# A nanobody against a Xanthomonadales lumazine-binding protein

A phenylalanine on a helix of the target, a lumazine-binding protein from Xanthomonadales, lies where CDR1, CDR3 and the framework of the starting nanobody meet.

Target sequence: MNSHRDVLDVAQKYLRGIYIGGSATLHEVFRESARVEDIVTGAFRSRSAAEYIATVASRQSPFAGGEEFAMAPTSITVLGDMAVVTADLRFLGNNYFNVLSFLRDNGRWGIAHKLFGSPRR

Starting nanobody: EVQLVESGGGLVQPGRSLTLSCAASGSTSSTDVDGWYRQAPGKQRELVAAIVDGSTNYADSVKGRFTISRDNAKNSIYLQMNSLRPEDTALYYCARAGIGFSSGIYWGQGTQVTVSS

A model of the two together, with the target as the first chain:
Amino acid sequence: MNSHRDVLDVAQKYLRGIYIGGSATLHEVFRESARVEDIVTGAFRSRSAAEYIATVASRQSPFAGGEEFAMAPTSITVLGDMAVVTADLRFLGNNYFNVLSFLRDNGRWGIAHKLFGSPRR
Amino acid sequence: EVQLVESGGGLVQPGRSLTLSCAASGSTSSTDVDGWYRQAPGKQRELVAAIVDGSTNYADSVKGRFTISRDNAKNSIYLQMNSLRPEDTALYYCARAGIGFSSGIYWGQGTQVTVSS
Repeated sequence: MNSHRDVLDVAQKYLRGIYIGGSATLHEVFRESARVEDIVTGAFRSRSAAEYIATVASRQSPFAGGEEFAMAPTSITVLGDMAVVTADLRFLGNNYFNVLSFLRDNGRWGIAHKLFGSPRR
Repeated sequence: EVQLVESGGGLVQPGRSLTLSCAASGSTSSTDVDGWYRQAPGKQRELVAAIVDGSTNYADSVKGRFTISRDNAKNSIYLQMNSLRPEDTALYYCARAGIGFSSGIYWGQGTQVTVSS
């Protein structure tokens, strides 16, 4: 039960990091080795966490643009030192679905992989 | 509903310091997103600093010079601005985005900071 809460806390911090475009916040929740992958633009894209975070931080964030926070986890599964969280995000005129894979390493949960897509595609 | 009131702005010389304060009132949560934004004439509003669950985030242009902090007991947000430069001249806004049922963005009216010789 503590692991469920701990994973959810990291997932919620991730969502707030996306909302503000906060590089420091996002670096805290992603593992350094994490990959972020999608096909939202019609072509497969695989980025390191650092590359992805730089992209997020380089645009006007939903918070800066005056959007309300419209992001929430939709499911969570925890098994030992691994977890998966799904989330719905709405911002900047788009809907996104996230699948976040987590690992607990040295007592700390971090995102090991982000897969995301947009239902409009 | 949340009300935000900024204070501490003024005219200062380059290299000096100012502390901005933002008093929040109304129902709030420790998980709210708090930030300081600024808008210079003819420019878009930009995030200067944000505090999210104890984690601080800064614009590159102010990193190392500005410090955001939050006092939960006083429901107040602060921006310590050191080594001020003329390009820091702007109207500074405090903002809070509620998470959950109080989800909305609340803005103060702003406090002017002018850095000039």

That residue is target Phe63, and the site also includes Arg16, Tyr19 and Ile20. Numbering runs sequentially along each chain and follows no antibody scheme. All structures and outcomes here are computed, not measured, and real binding may differ. Each step is compared with the working design, the best so far, and its swaps, always in the binder, are dropped unless described as kept.

## CDR contacts around target Phe63

Step 1 combines V33W, T56L, N57S and G104K. Binder Val33 rests against target Arg16, Ile20 and Phe63, and Asn57 hydrogen-bonds to target Ala24 and Thr25; the other two positions are peripheral. Predicted affinity is much lower, and the binder has no reliable placement. Tryptophan may be too bulky here, though no swap is tested alone.

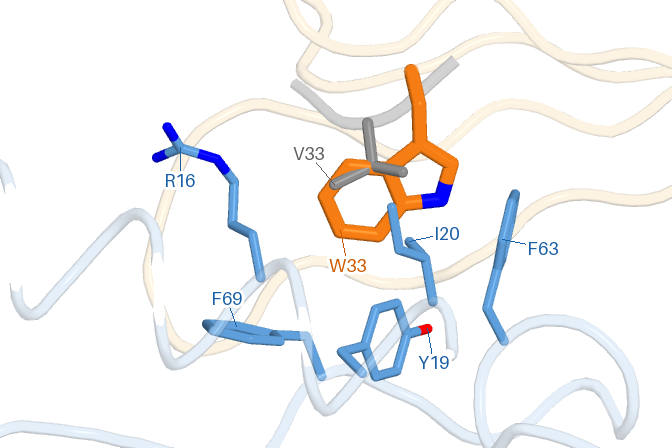
V33W, with the old side chain gray, the new one orange, and target Arg16, Tyr19, Ile20, Phe63 and Phe69 blue. In every panel, a dashed line is a polar contact in that particular model; only those that persist from model to model count as bonds in the text.

Step 2 makes T56N, R96W, S103Y and I105M. Of the original residues, only Ile105 makes substantial contact, with target Phe63, Gly66 and Glu67. The set is expected to hurt badly. The modelled complex is uncertain, so crowding by the larger CDR3 side chains is only a guess.

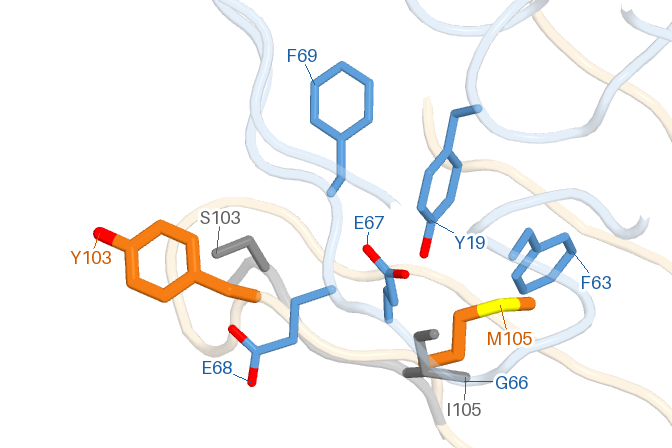
I105M and S103Y, overlaid on the earlier pose, with target Phe63, Gly66, Glu67 and Glu68.

Step 3 tries S55I, T56Q, S103A and I105E, replacing Ser55, which hydrogen-bonds to target Glu28, along with Ile105 and two marginal residues. The variant is expected to be a far weaker binder. It finds no convincing position, perhaps because Ile55 lacks the hydroxyl and Glu105 brings negative charge toward target Glu67 and Glu68.

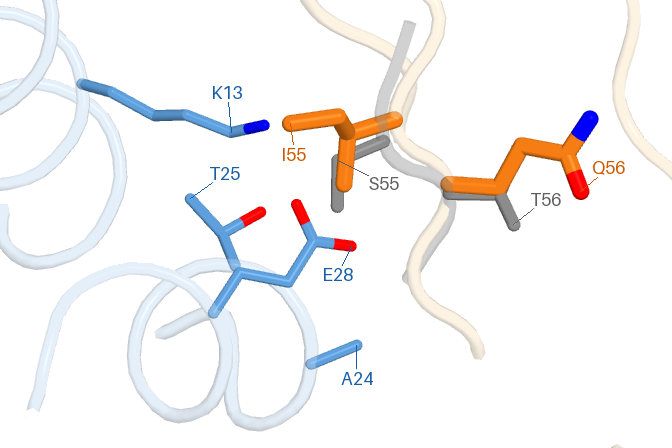
S55I and T56Q, overlaid on the earlier pose, with target Ala24, Thr25 and Glu28.

Step 4 pairs V33M, beside target Ile20 and Phe63, with G98F, where the glycine grazes target Phe69. This is predicted to impair binding. No dependable structure emerges; both swaps add bulk where there may be little room.

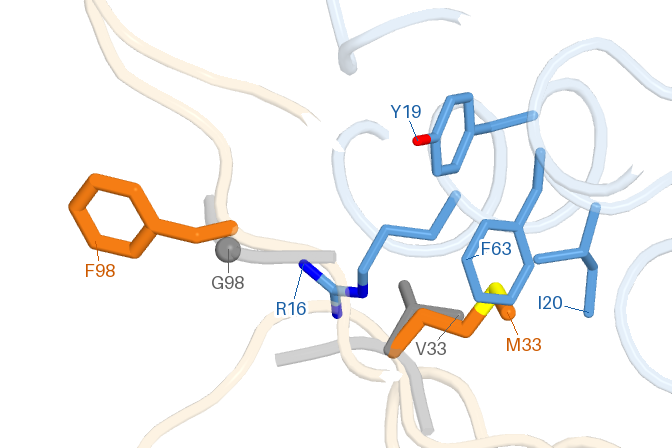
V33M and G98F, overlaid on the earlier pose, with target Arg16, Tyr19, Ile20 and Phe63.

## CDR3 and the target loop at Glu68

Step 5 introduces I99P and S102G. Binder Ile99 leans on target Phe69, while Ser102 has no consistent partner. Predicted affinity is higher, and both swaps are kept. The Pro99 backbone hydrogen-bonds to target Arg16, binder Ala50 meets target Ile20, and binder Asn57 bonds to the backbone of target Ile20 and Gly21. Binder Asp53, however, loses its salt bridge to target Arg16. Proline's rigidity and glycine's freedom may together favor a better loop shape.

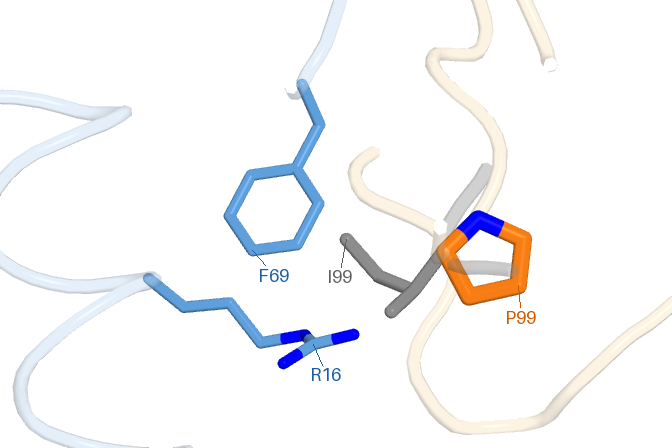
I99P with target Arg16 and Phe69.

Step 6 applies V33I, D34N, F101V and G102S. Binder Val33 now contacts target Tyr19 and Phe63, Phe101 covers target Ala70 and Met71, and the other two make only glancing contact. A weaker binder is expected. Ile33 reaches more of the target and the Asp53 salt bridge returns, but Val101 has no steady partner and Gly104 loses its backbone bond to target Glu68. The CDR3 losses may outweigh the gains.

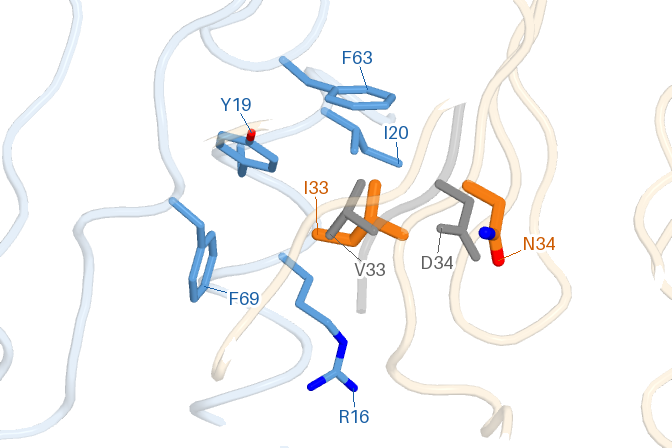
V33I and D34N with target Arg16, Tyr19, Ile20 and Phe63.

Step 7 tests G104K alone, at the glycine whose backbone bonds to target Glu68. The swap is expected to hurt. Lys104 lies against the glutamate without a salt bridge, and the original bond is gone, although binder Gly102 gains one to target Phe69. Backbone geometry seems to matter more here than opposite charges.

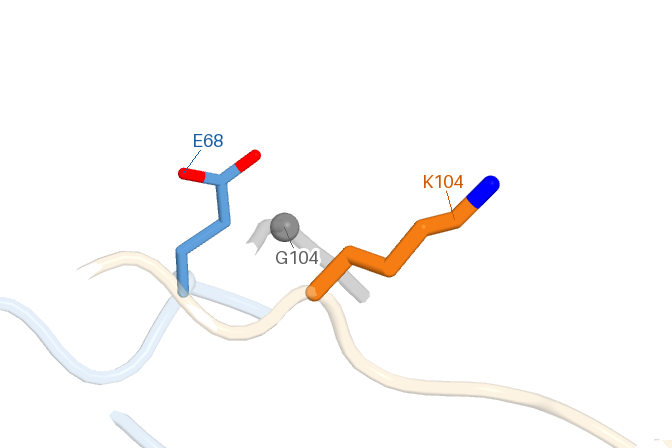
G104K with target Glu68.

## The target helix carrying Arg16 and Ile20

Step 8 is V52Q, at a valine that sits against target Arg16. Predicted affinity is far lower, with no trustworthy binding mode. The position probably needs a compact hydrophobic side chain, whereas glutamine is longer and carries an amide that is costly to bury.

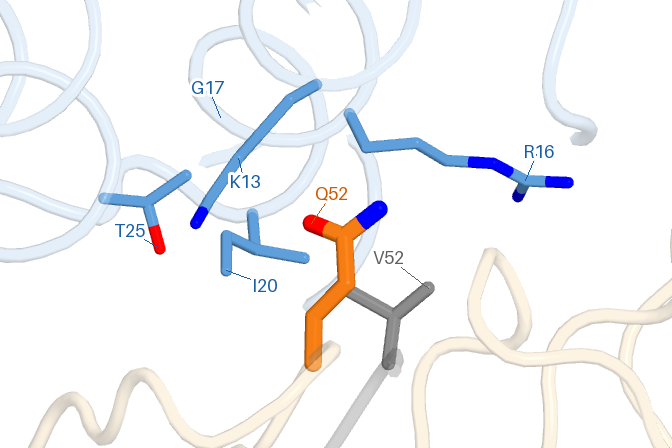
V52Q with target Lys13, Arg16, Gly17, Ile20 and Thr25.

Step 9 makes A97T, where alanine nestles against target Tyr19 and Phe63. It is predicted to impair binding severely, and the nanobody cannot be placed with confidence. In this arrangement, the two rings may leave too little space for a branched, polar side chain.

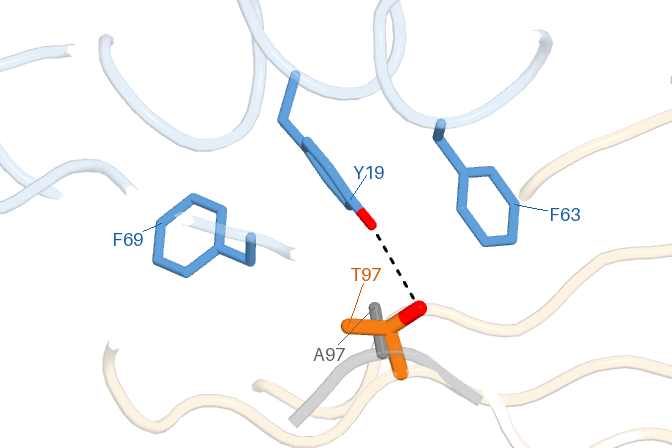
A97T with target Tyr19, Phe63 and Phe69.

Step 10 brings together V33P, D34V, N57K and F101Y. Beforehand, Val33 contacts target Tyr19 and Phe63, Asp34 brushes that phenylalanine, Asn57 bonds to target Ile20 and Gly21, and Phe101 lies on target Ala70 and Met71. The result is expected to be a much stronger binder and becomes the working design.

The nanobody shifts on the target. Tyr101 lies along target Gln12, Lys13 and Arg16, whose long side chains offer a surface suited to an aromatic ring with a polar tip. Pro33 and Val52 both meet target Ile20 and Phe63, and Lys57 bonds to the backbone of target Ala57. The new fit as a whole probably explains the gain, and no single swap can be credited.

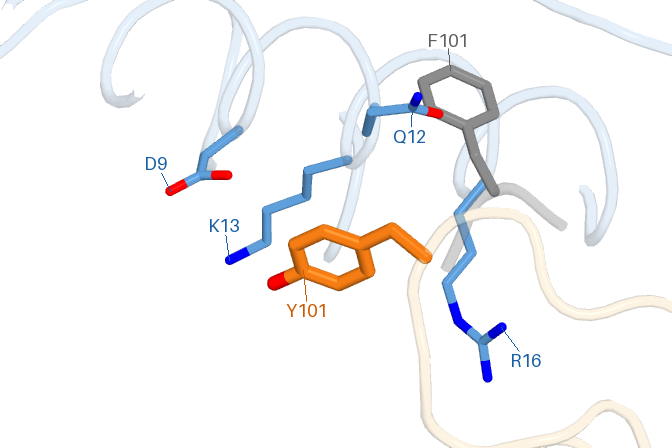
F101Y, with the old binder overlaid on the new pose, beside target Asp9, Gln12, Lys13 and Arg16.

## CDR1 and the CDR3 turn

Step 11 combines V34A and G104P. Val34 only skims target Phe63, as Gly104 does target Tyr19 and Phe69. Predicted affinity is much lower. Neither new residue makes much contact, and binder Gly100 loses its backbone bond to target Arg16. Proline may distort CDR3, or alanine may remove internal support for it.

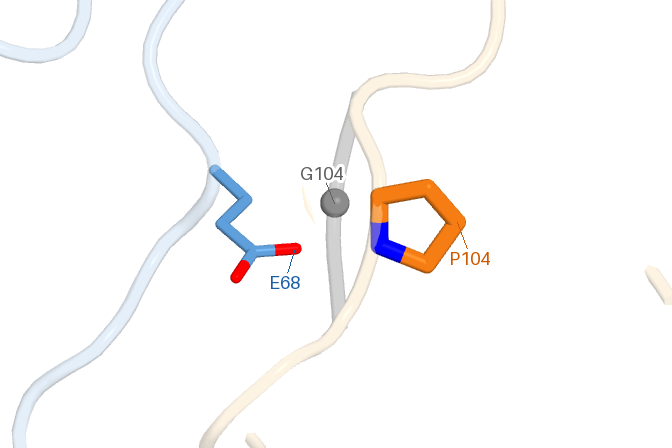
G104P, with the old binder overlaid on the new pose, beside target Glu68.

Step 12 makes P33I, V34N, K57D and P99I. Pro33 sits on target Ile20 and Phe63, Lys57 bonds to target Ala57, and Val34 and Pro99 hardly reach the target. These swaps are expected to hurt greatly. The binder moves again: Asp57 bonds to target Ser23, Ala24 and Thr25, while Asp53 leaves target Gly22 and Val52 leaves target Phe63. Despite its new bonds, Asp57 may be competing with Asp53 for one site.

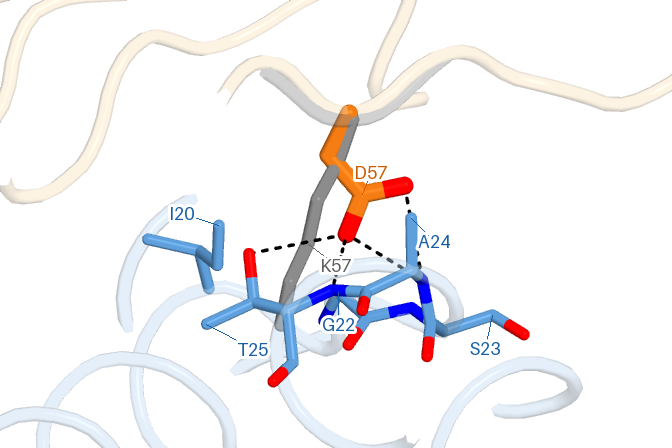
K57D, with the old binder overlaid on the new pose, beside target Gly22, Ser23, Ala24 and Thr25.

Step 13 pairs V34M with G102N, at residues in light contact with target Phe63 and Phe69, respectively. A far weaker binder is predicted. Asn102 settles against target Phe69 and Met34 stays marginal, so the contacts do not explain the result.

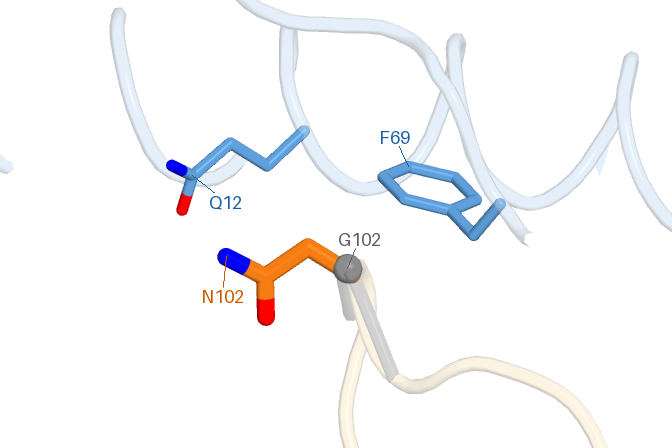
G102N with target Gln12 and Phe69.

Step 14 is G100T, at a glycine whose backbone bonds to target Arg16. The swap is predicted to impair binding sharply. Thr100 loses that bond and scarcely reaches the arginine. Glycine can adopt backbone angles that threonine resists, and this turn probably depends on them.

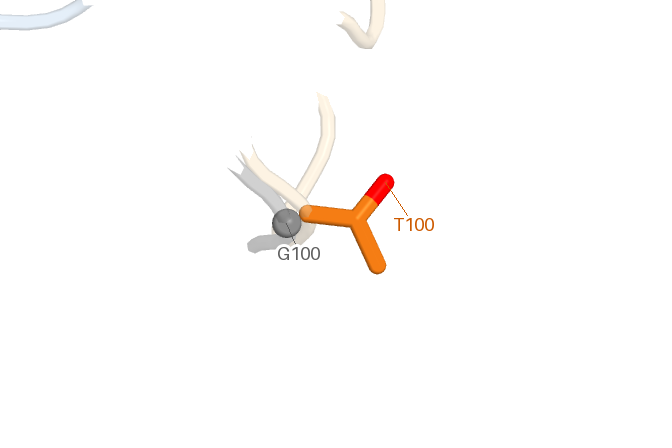
G100T, with no target residue near enough to draw.

## CDR2 and the surroundings of target Phe63

Step 15 tries G35L and K57Y. Gly35 is just within reach of target Phe63, and Lys57 bonds to the backbone of target Ala57. Predicted affinity is far lower, and the complex is poorly defined. Leucine may crowd its neighbors, while tyrosine may be unable to reproduce the flexible lysine's bond.

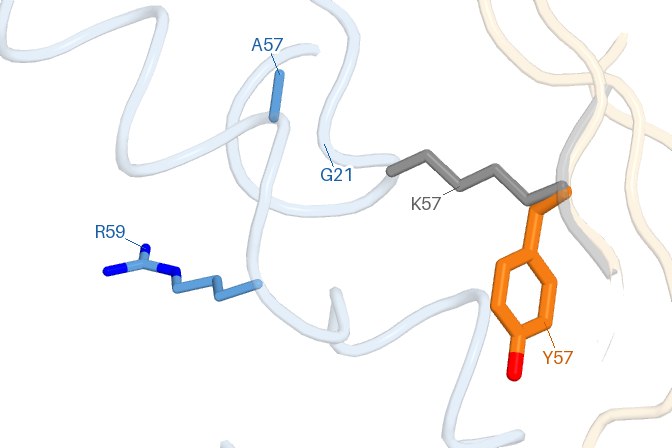
K57Y, overlaid on the earlier pose, with target Gly21, Ala57 and Arg59.

Step 16 makes I105P, where isoleucine rests on target Phe63 and Gly66. This is expected to hurt considerably. Pro105 still contacts the phenylalanine, but binder Val52 loses it, and Tyr101 trades target Lys13 and Arg16 for Phe69. Proline's backbone constraint apparently disturbs contacts well beyond its own position.

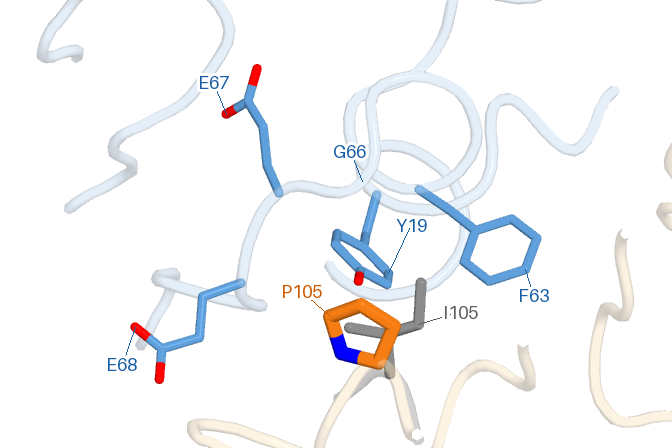
I105P with target Tyr19, Phe63, Gly66 and Glu67.

Step 17 combines G35R, at the edge of target Phe63, with D53Q. Asp53 now lies against target Gly22 and hydrogen-bonds to target Ala24 and Thr25. The variant is expected to bind much more weakly, and it has no reliable placement. A short carboxylate suits the exposed backbone amides at the start of a helix, so glutamine may fit poorly; arginine's bulk could equally be responsible.

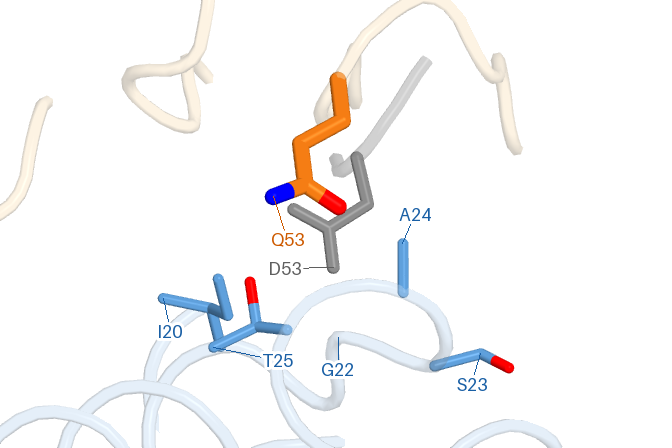
D53Q, overlaid on the earlier pose, with target Gly22, Ser23, Ala24 and Thr25.

## CDR3 beside target Arg16 and Tyr19

Step 18 applies A97T to the current working design, in which Ala97 contacts target Phe63. The swap is predicted to improve binding and is kept. Thr97 retains that contact and hydrogen-bonds to target Arg16, while the backbone of binder Ile105 gains a bond to target Tyr19. The contrast with step 9 suggests that the intervening shift gives the hydroxyl both room and a partner.

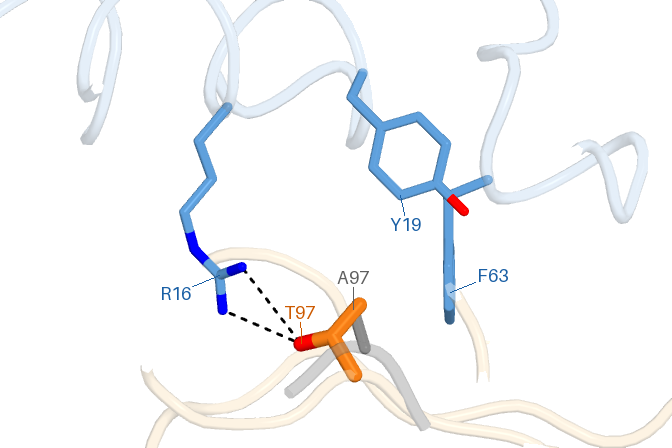
A97T with target Arg16, Tyr19 and Phe63.

Step 19 tests S103Q, at a serine on the fringe of target Arg16, Tyr19 and Phe69. Predicted affinity is lower. Gln103 adds no firm contact, and binder Gly98 loses its backbone bond to target Arg16, possibly because the longer side chain nudges the loop.

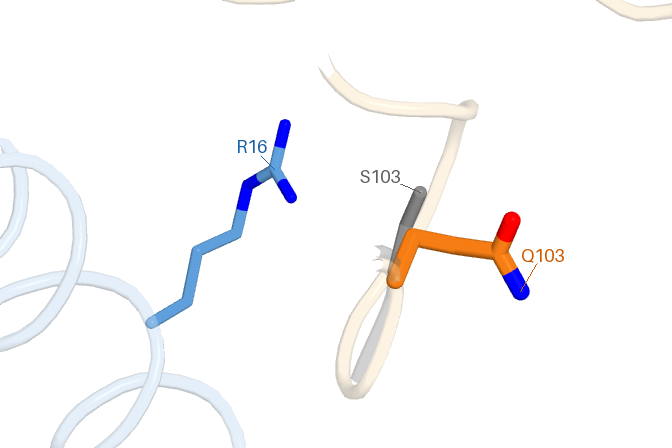
S103Q with target Arg16.

## The whole interface

The best design is the one from step 18. It carries V33P, D34V, N57K, A97T, I99P, F101Y and S102G, has a confidently modelled interface, and is expected to be a much stronger binder than the starting nanobody.

Final sequence: EVQLVESGGGLVQPGRSLTLSCAASGSTSSTDPVGWYRQAPGKQRELVAAIVDGSTKYADSVKGRFTISRDNAKNSIYLQMNSLRPEDTALYYCARTGPGYGSGIYWGQGTQVTVSS

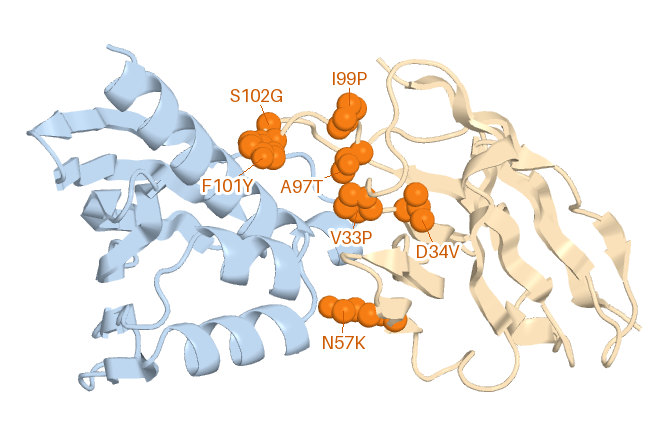
The final complex, with the target pale blue, the binder pale orange and side chains that differ from the start as orange spheres.

The predictions favor compact, largely nonpolar side chains around target Phe63, supplied by binder Pro33, Val52, Thr97 and Ile105, with the first two also covering target Ile20. Framework Tyr37, Leu47 and Trp107 extend the contact over target Ala64 and Gly66.

They also favor surrounding target Arg16 with partners: the binder's Asp32 carboxylate, Thr97 hydroxyl, Gly98 and Gly100 backbones, and Tyr101 ring. In CDR2, the preferred arrangement has a short acid, Asp53, at target Ala24 and Thr25, and a long donor, Lys57, reaching the backbone of target Ala57.

Single swaps argue against glutamine at binder position 52 or 103, threonine at 100, lysine at 104 and proline at 105. Large residues at 33 or 35 and replacements for Val34 are also disfavored, though only tested alongside other swaps. Threonine at 97 is favored only in the shifted pose, so a swap's predicted value can reverse when the binder moves.